A single tyrosine gives this site its character. It sits on a strand of a phage tail tube protein from Peptococcus, the family of proteins that forms the channel DNA travels through when a phage infects a cell. Greasy side chains line the strands around it, with a lysine nearby on one side and an aspartate on the other. Every structure and every verdict on binding here was computed, and nothing was measured at the bench.

The target: MAKNFLLQHNFGFDINKKVDATDSASDWLKLGSGVKDMEIDNNEETDEFYYYDGGGNAESAVTGQQKSFEFECDRDYNDPAQNYIFNTLAHTIGPERDVAIRVTYPDGTKLTGPGTVTDIKEPSGEANKRGECGFTLKFAGKPTITPGKAVGV

The binder is a minibinder of 81 residues, and its second and third helices do most of the work.

The starting design: STRRERILAAAERSFERSRAELARRPNGDEEDVQRMYANMRASFEKVRRAYAEDDDEELEKVMQIYLELAGLFLQLLRESQ

Predicted structure:
């Protein structure tokens, strides 16, 4: 919990059942209830270095633009976003796991675009009332970046 | 060197790299690029302030946020055309 708490506290996350939803859509499902830990995967800089050296030449680095966000949560059975993930998406494969993703950074900058929900870890056995669960949001490609407007201190 | 010194040095290298890329790219004058640069720069200044005030908890927090905004700035800069 504590290791990524500072990042989680200052970010907003939403998903939309409609994979082509844009920022102006009215039916975003807010994520955040029960979230204990969040990690961002964004390894673009390392891949650029490899290309500049001109070694064996690999194409894998294009994915340095494919941001993903990993979540560890306590299950909240009243949260519509969690219910969609764990009651509906967890039992699907392929394109049925596609969602629109919106991430709001602390300065108000937003990333919006199609993506998918992966690595769904369902609550095990219901033995613990708080049941630990998890999932990953992965953008399918380059999201639309809407820079935040300046805010006061 | 200490961890806090390494954080500041990394932020400074990252910020200078971003400035160099901004100057190199033909879309550097676009409104969204300039706004994102301003946001990234403001975040960098928070790193410097936390360092100067010896606030290590704040330094760790603002460095994480700065690195994310710097990455988004570079991504936006590269997406032009």
């Amino acid at each position: 919990m504590a290791k990524n708490f500072l990042l989680q506290h200052n970010f907003g996350f939403d998903i939309n059942k409609k994979v082509d939803a844009t920022d102006s859509a009215s039916d975003w499902l807010k994520l955040g209830s029960g979230v204990k830990d969040m990690e961002i995967d964004n390894n673009e800089e390392t891949d650029e270095f490899y290309y500049y050296d001109g070694g064996g030449n690999a194409e894998s680095a294009v994915t340095g633009q494919q941001k993903s966000f990993e979540f560890e949560c306590d299950r909240d059975y009243n949260d519509p976003a969690q219910n969609y993930i764990f009651n509906t998406l967890a039992h699907t494969i392929g394109p049925e796991r596609d969602v629109a993703i919106r991430v709001t950074y602390p300065d108000g900058t937003k990333l919006t675009g199609p993506g998918t929900v992966t690595d769904i870890k369902e609550p095990s056995g219901e033995a613990n009332k708080r049941g630990e669960c998890g999932f990953t949001l992965k953008f399918a490609g380059k999201p639309t970046i809407t820079p935040g407007k300046a805010v006061g201190v | 060197s200490t961890r806090r010194e390494r954080i500041l040095a990394a932020a400074e290298r990252s910020f200078e790299r971003s400035r160099a890329e901004l100057a190199r790219r033909p879309n550097g004058d676009e409104e969204d690029v300039q706004r994102m640069y301003a946001n990234m720069r403001a975040s960098f200044e928070k790193v410097r302030r936390a360092y100067a005030e010896d606030d290590d908890e704040e330094l760790e927090k603002v460095m994480q946020i700065y690195l994310e905004l710097a990455g988004l700035f570079l991504q936006l800069l590269r997406e032009s055309q």

The tyrosine is the target's Y105. In the starting model, the binder's helix 3 covered it with E68, L69 and L72. E68 also paired with the target's K67, and L72 reached L111. Helix 2 lay against a target loop, with D32, R35 and M36 against P147, while N39 hydrogen-bonded to D107 and to the backbone of G148. Each candidate below changed the parent sequence, meaning the best design so far.

The first candidate carried R17F/L69R. Following these mutations, the binder was predicted to bind the target far less tightly, so the parent sequence stayed. R17, on helix 1, had only grazed the target's E48. L69, on helix 3, had rested on Y105 and D107. The new model gave no interface worth trusting. Arginine is long and charged where leucine was greasy, which probably suited Y105 poorly, though R17F may have contributed.

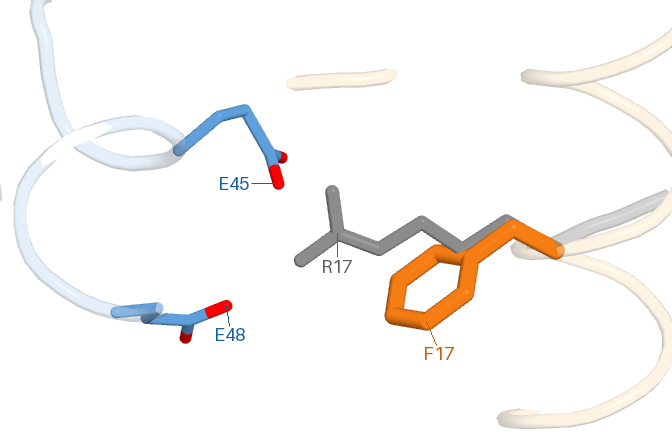
R17F on the binder, laid onto the parent's pose, with the target's E45 and E48 (old side chain gray, new one orange, target residues blue). These views use one predicted model apiece and draw its polar contacts as dashes; some don't hold up in repeat predictions, and the text doesn't count them.

Next came R35K/E68Q. As for this pair, the binder ended up far worse in the predictions, and it was dropped. R35 had lain against P147 from helix 2. E68 had bridged to K67, hydrogen-bonded to Y105 and touched I40. No reliable contacts could be read afterwards. Glutamine is close to glutamate in size but has no charge, so the lost attraction to K67 is a likely part of the trouble.

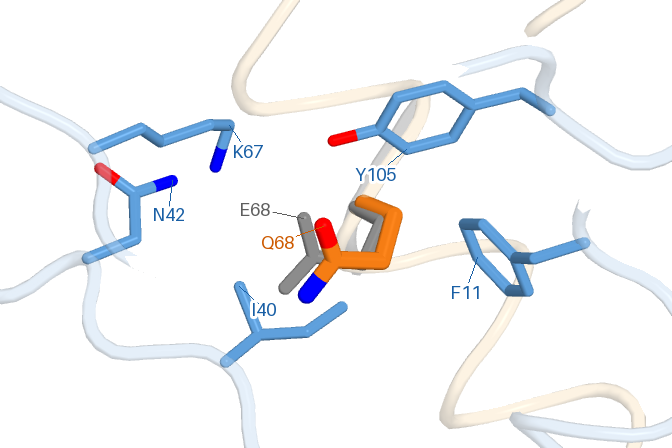
E68Q laid onto the parent's pose, with the target's F11, I40, N42, K67 and Y105.

Another candidate paired N39G/L72V. With these mutations, the binder likely ranked far below the parent sequence, which was kept. N39 had held D107 and the backbone of G148 through its side chain, and L72 had covered Y105 and L111. The predicted pose was too uncertain to show what replaced them. Glycine has no side chain to make N39's hydrogen bonds, a plausible cause, while valine also offered less bulk than leucine.

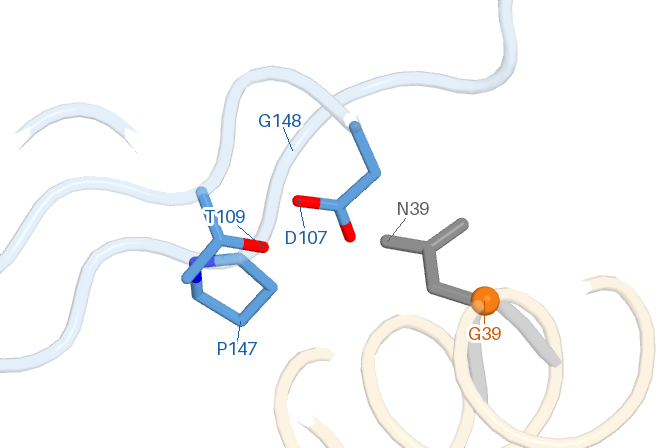
N39G laid onto the parent's pose, with the target's D107, T109, P147 and G148.

D32N/R35Q changed two neighbors on helix 2. Provided both were present, the binder's predicted hold on the target tightened, and the pair was carried forward. N32 stayed against P147, as D32 had been. Q35 kept P147 and added G148, including a hydrogen bond to its backbone. The pose shifted, and the binder's L67 now met Y52. Uncharged polar side chains seem to suit this loop, although the two mutations were not separated.

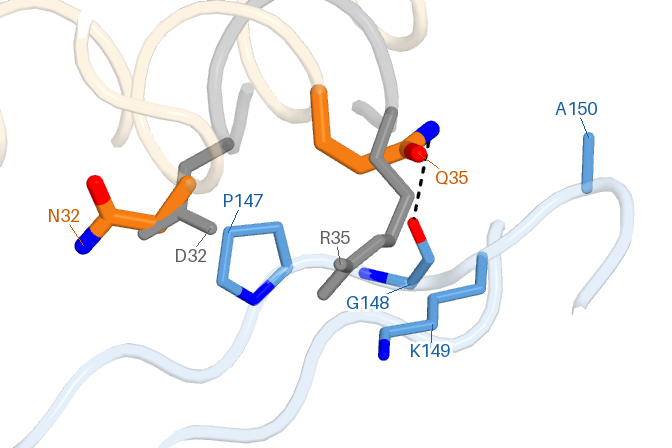
D32N and R35Q, with the target's P147, G148, K149 and A150.

On that new parent, E68L/L69Q altered adjacent helix 3 residues. Following the change, the binder was expected to bind the target far less tightly, and the parent sequence stood. E68 had paired with K67 and touched I40 and Y105, while L69 had sat on Y105 and D107. Neither replacement had a dependable predicted position. Leucine cannot pair with a lysine's charge, and glutamine is less greasy than leucine, so both may have hurt.

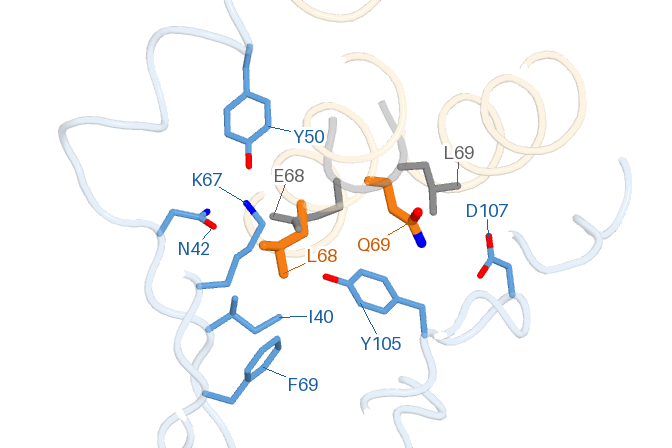
E68L and L69Q, with the target's I40, N42, Y50, K67, F69, Y105 and D107.

N39M/K61M put methionine at two places. As for this candidate, it came out far worse in the modelling and was not kept. N39 had bonded to D107 and the backbone of G148, and K61, on helix 3, had lain against H9. The prediction settled on no clear interface. Methionine fills space but lacks asparagine's hydrogen-bonding groups, which may explain much of the loss. The part played by K61M is unknown.

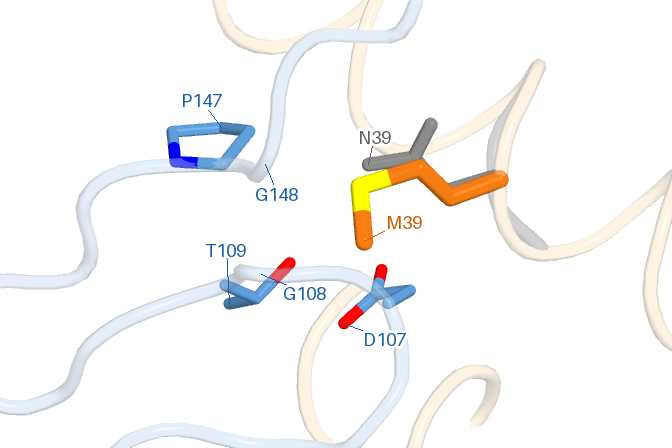
N39M laid onto the parent's pose, with the target's D107, G108, T109, P147 and G148.

I7V/A10V made two small changes on helix 1. With them, the binder likely ranked alongside the parent sequence, which was retained. I7 had no steady contact before or after. A10 had touched Y51 and Y52, and V10 no longer did. The pose moved, and the binder's E79 came to rest on K142. That opposite-charge neighbor may have offset the lost contacts.

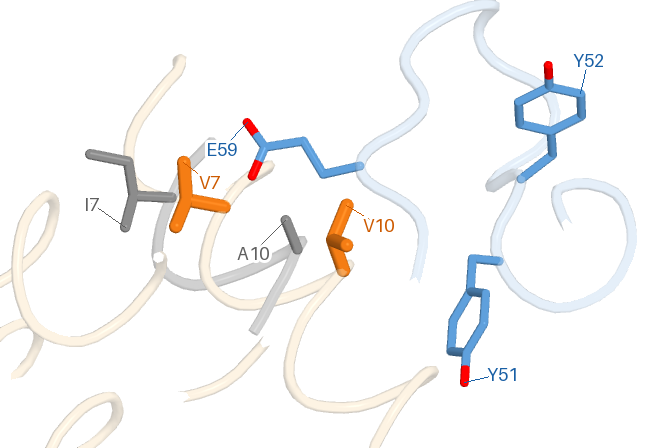
I7V and A10V, with the target's Y51, Y52 and E59.

R3L/L72I followed. Provided these mutations were present, the binder's predicted hold on the target stayed about the same, and the parent sequence did not change. R3, on helix 1, had lain on Y52, but L3 scarcely reached it. I72 kept Y105 and L111 and added T109 and I145. The greasy isoleucine suits these neighbors, so its gains may have balanced the loss at R3.

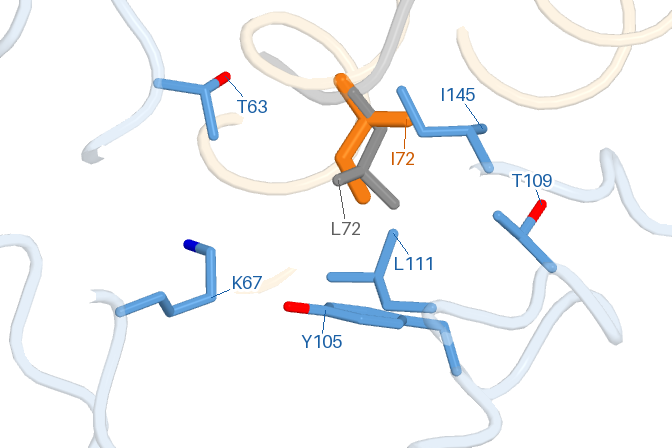
L72I, with the target's T63, K67, Y105, T109, L111 and I145.

S18F/E68H came next. Following these mutations, the binder was predicted to bind the target less tightly, and they were set aside. F18, on helix 1, gained A58, where S18 had touched nothing steadily. H68 kept I40 and Y105 but lost the salt bridge to K67. L67 also moved from Y52 to Y50. Losing glutamate's negative charge beside a lysine is the likeliest cost.

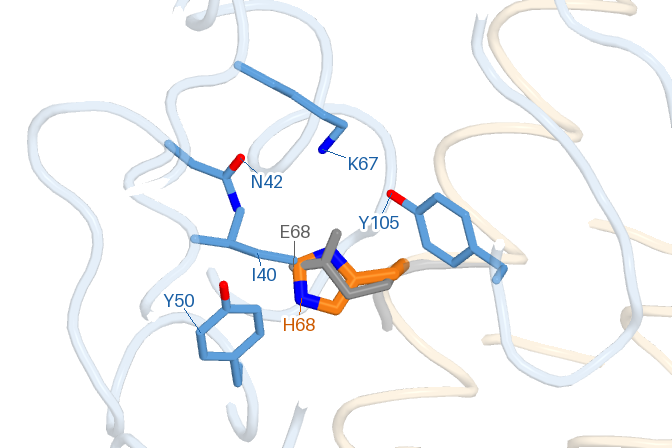
E68H, with the target's I40, N42, Y50, K67 and Y105.

Q35W/M36F brought two large aromatic side chains to helix 2. As for this candidate, the binder ended up far worse in the predictions, so the parent sequence remained. Q35 had touched P147 and G148 and bonded to the latter's backbone, while M36 had covered T109 and P147. No believable arrangement emerged. The added bulk may not have fitted against the loop, but the two mutations cannot be told apart.

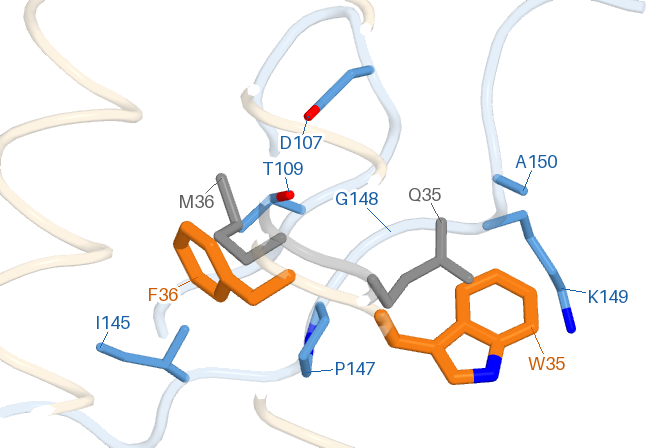
Q35W and M36F, with the target's D107, T109, I145, P147, G148, K149 and A150.

L67Y/E68W also added aromatic rings, this time on helix 3. With both in place, the binder likely ranked below the parent sequence, and neither was adopted. Y67 kept Y51 and Y52, added Y50 and hydrogen-bonded to that residue's backbone. W68 kept I40 and Y105 and gained F11 and P106, but the K67 salt bridge was gone. More contacts did not make up the difference, perhaps because tryptophan carries no charge to answer the lysine.

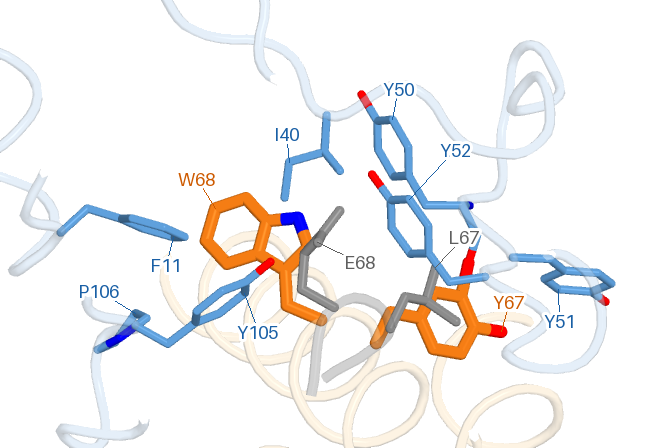
L67Y and E68W, with the target's F11, I40, Y50, Y51, Y52, Y105 and P106.

E30D/L72F combined a loop change with one on helix 3. Provided these were present, the binder's modelled hold on the target tightened, and both became part of the parent sequence. Position 30 touched nothing steadily before or after. F72 kept Y105 and L111 and added K67, T109 and I145. The pose shifted: L76 gained P147, L67 lost Y52 and E68 lost I40. A larger aromatic side chain among these mostly greasy neighbors is the probable benefit.

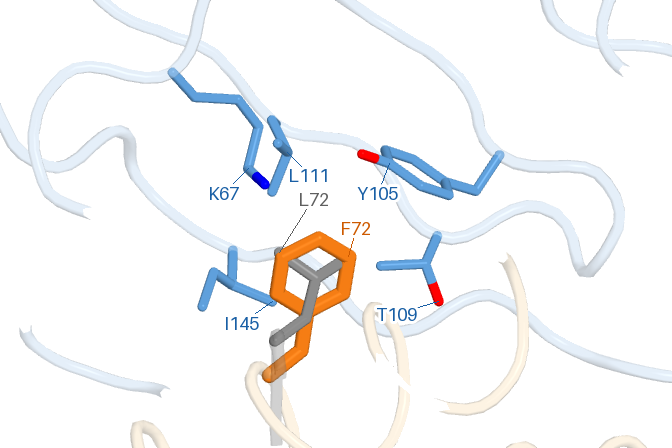
L72F, with the target's K67, Y105, T109, L111 and I145.

E58D/R78F changed two more helix 3 positions. Following them, the binder was expected to bind the target far less tightly, and the parent sequence held. E58 had hydrogen-bonded to H9, and R78 had no steady contact. The new pose was too doubtful to interpret. Aspartate keeps the charge on a shorter side chain, so it may have missed H9, but R78F could equally be to blame.

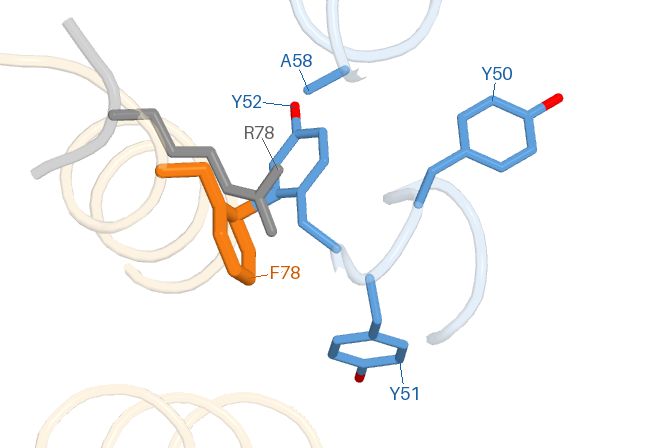
R78F, with the target's Y50, Y51, Y52 and A58.

N32K/E58D tried that aspartate with a different partner. As for this pair, the binder came out worse in the computed ranking and was not carried on. K32 lost P147, and D58 lost H9 and sat near the target's D37, a residue of like charge. Q35 also let go of P147 and G148. New contacts appeared from R17 to D53, from M36 to I145 and from M40's backbone to D107. Repulsion between D58 and D37 may have contributed.

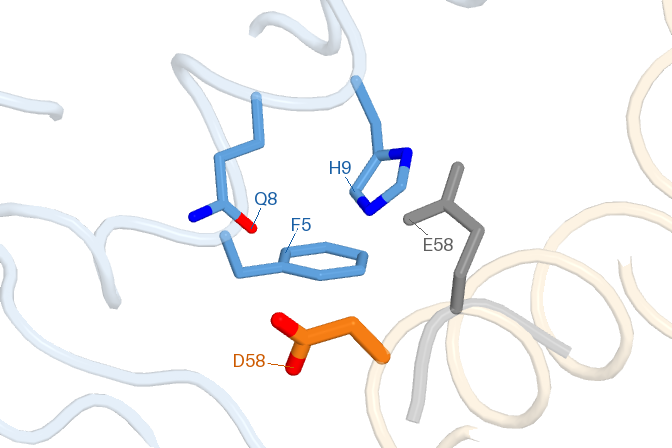
E58D, with the parent binder laid onto the new pose and the target's F5, Q8 and H9.

R13Q/E58V replaced a helix 1 arginine and the same glutamate. With these mutations, the binder likely ranked alongside the parent sequence, which was kept. R13 had only brushed Y52, and Q13 made no steady contact. V58 gave up the H9 hydrogen bond but lay on F5, while Q64 lost L6. A greasy contact with F5 may have paid for the lost polar one.

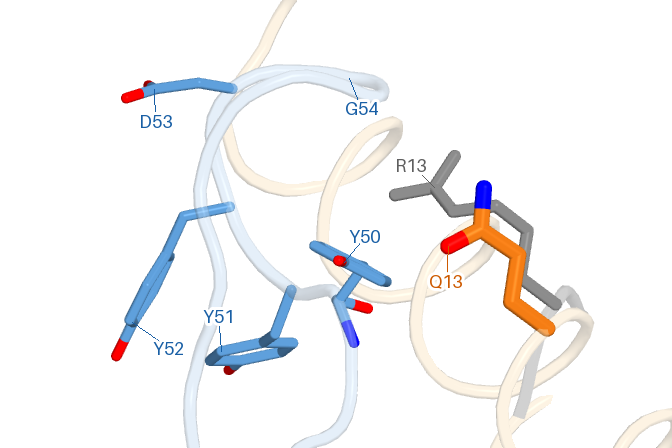
R13Q, with the target's Y50, Y51, Y52, D53 and G54.

K61V/Q75T altered both ends of the helix 3 contact surface. Provided both were present, the binder's hold on the target was predicted to tighten, and they were carried forward. K61 had touched F5, while V61 reached F5, L6 and H9. T75 stayed on I145, as Q75 had. Valine's greasy side chain plausibly suits F5 and L6 better than a charged lysine, though Q75T was not tested alone.

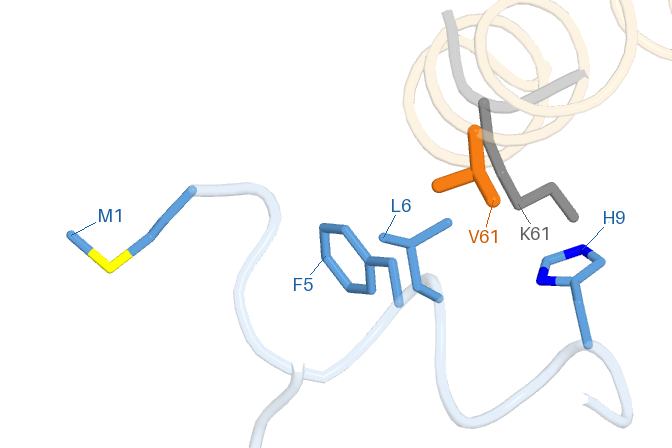
K61V, with the target's M1, F5, L6 and H9.

A10S/E58D was tried on that parent. Following these mutations, the binder was predicted to bind the target far less tightly, and they were rejected. A10 had barely met F49, and E58 had hydrogen-bonded to H9. The model offered no firm view of the altered interface. The shorter aspartate may again have failed to hold H9, but the contacts cannot settle it.

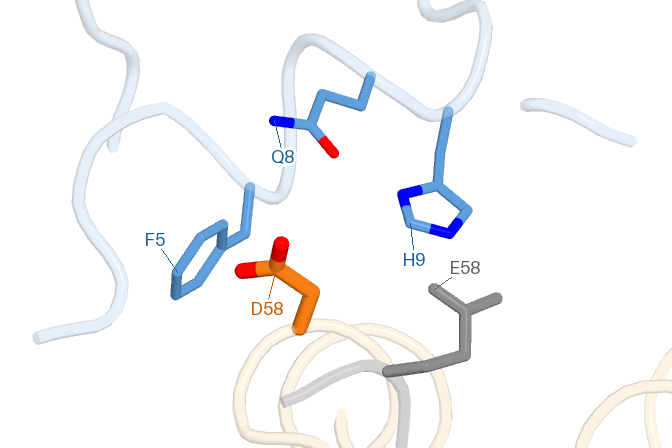
E58D laid onto the parent's pose, with the target's F5, Q8 and H9.

That left the candidate with K61V/Q75T as the overall best, also carrying D32N, R35Q, E30D and L72F. It was predicted to bind far better than the starting design, through a confidently modelled interface.

The final design: STRRERILAAAERSFERSRAELARRPNGDDENVQQMYANMRASFEKVRRAYAEDDDEELEVVMQIYLELAGFFLTLLRESQ

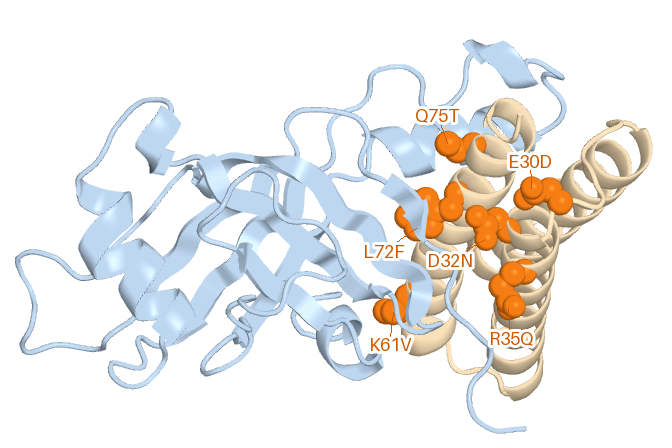
The whole final complex, with the target in pale blue, the binder in pale orange and the side chains that differ from the start as orange spheres.

What does this target want from a binder? Around Y105, the predictions favored a large greasy side chain at position 72: phenylalanine did best, isoleucine matched leucine, and valine appeared in a far weaker candidate. They favored leucine at 69, where arginine and glutamine both sat in losing pairs. At 68 they favored glutamate, whose charge answers K67. Glutamine, leucine, histidine and tryptophan all lost there, though always with a partner mutation.

Along the P147 and G148 loop, the predictions favored asparagine at 32 and glutamine at 35, and asparagine at 39 to hold D107 and the backbone of G148. Lysine at 32 or 35, tryptophan at 35, and glycine or methionine at 39 all appeared in weaker candidates. Near F5, L6 and H9, valine at 61 looked favorable. At 58, aspartate is best avoided: it was in three losing pairs, while valine held even. Since mutations came in pairs, these remain leanings rather than proofs. The safest reading is to match grease with grease around Y105, keep a negative charge facing K67, and give the loop uncharged polar side chains that can hydrogen-bond.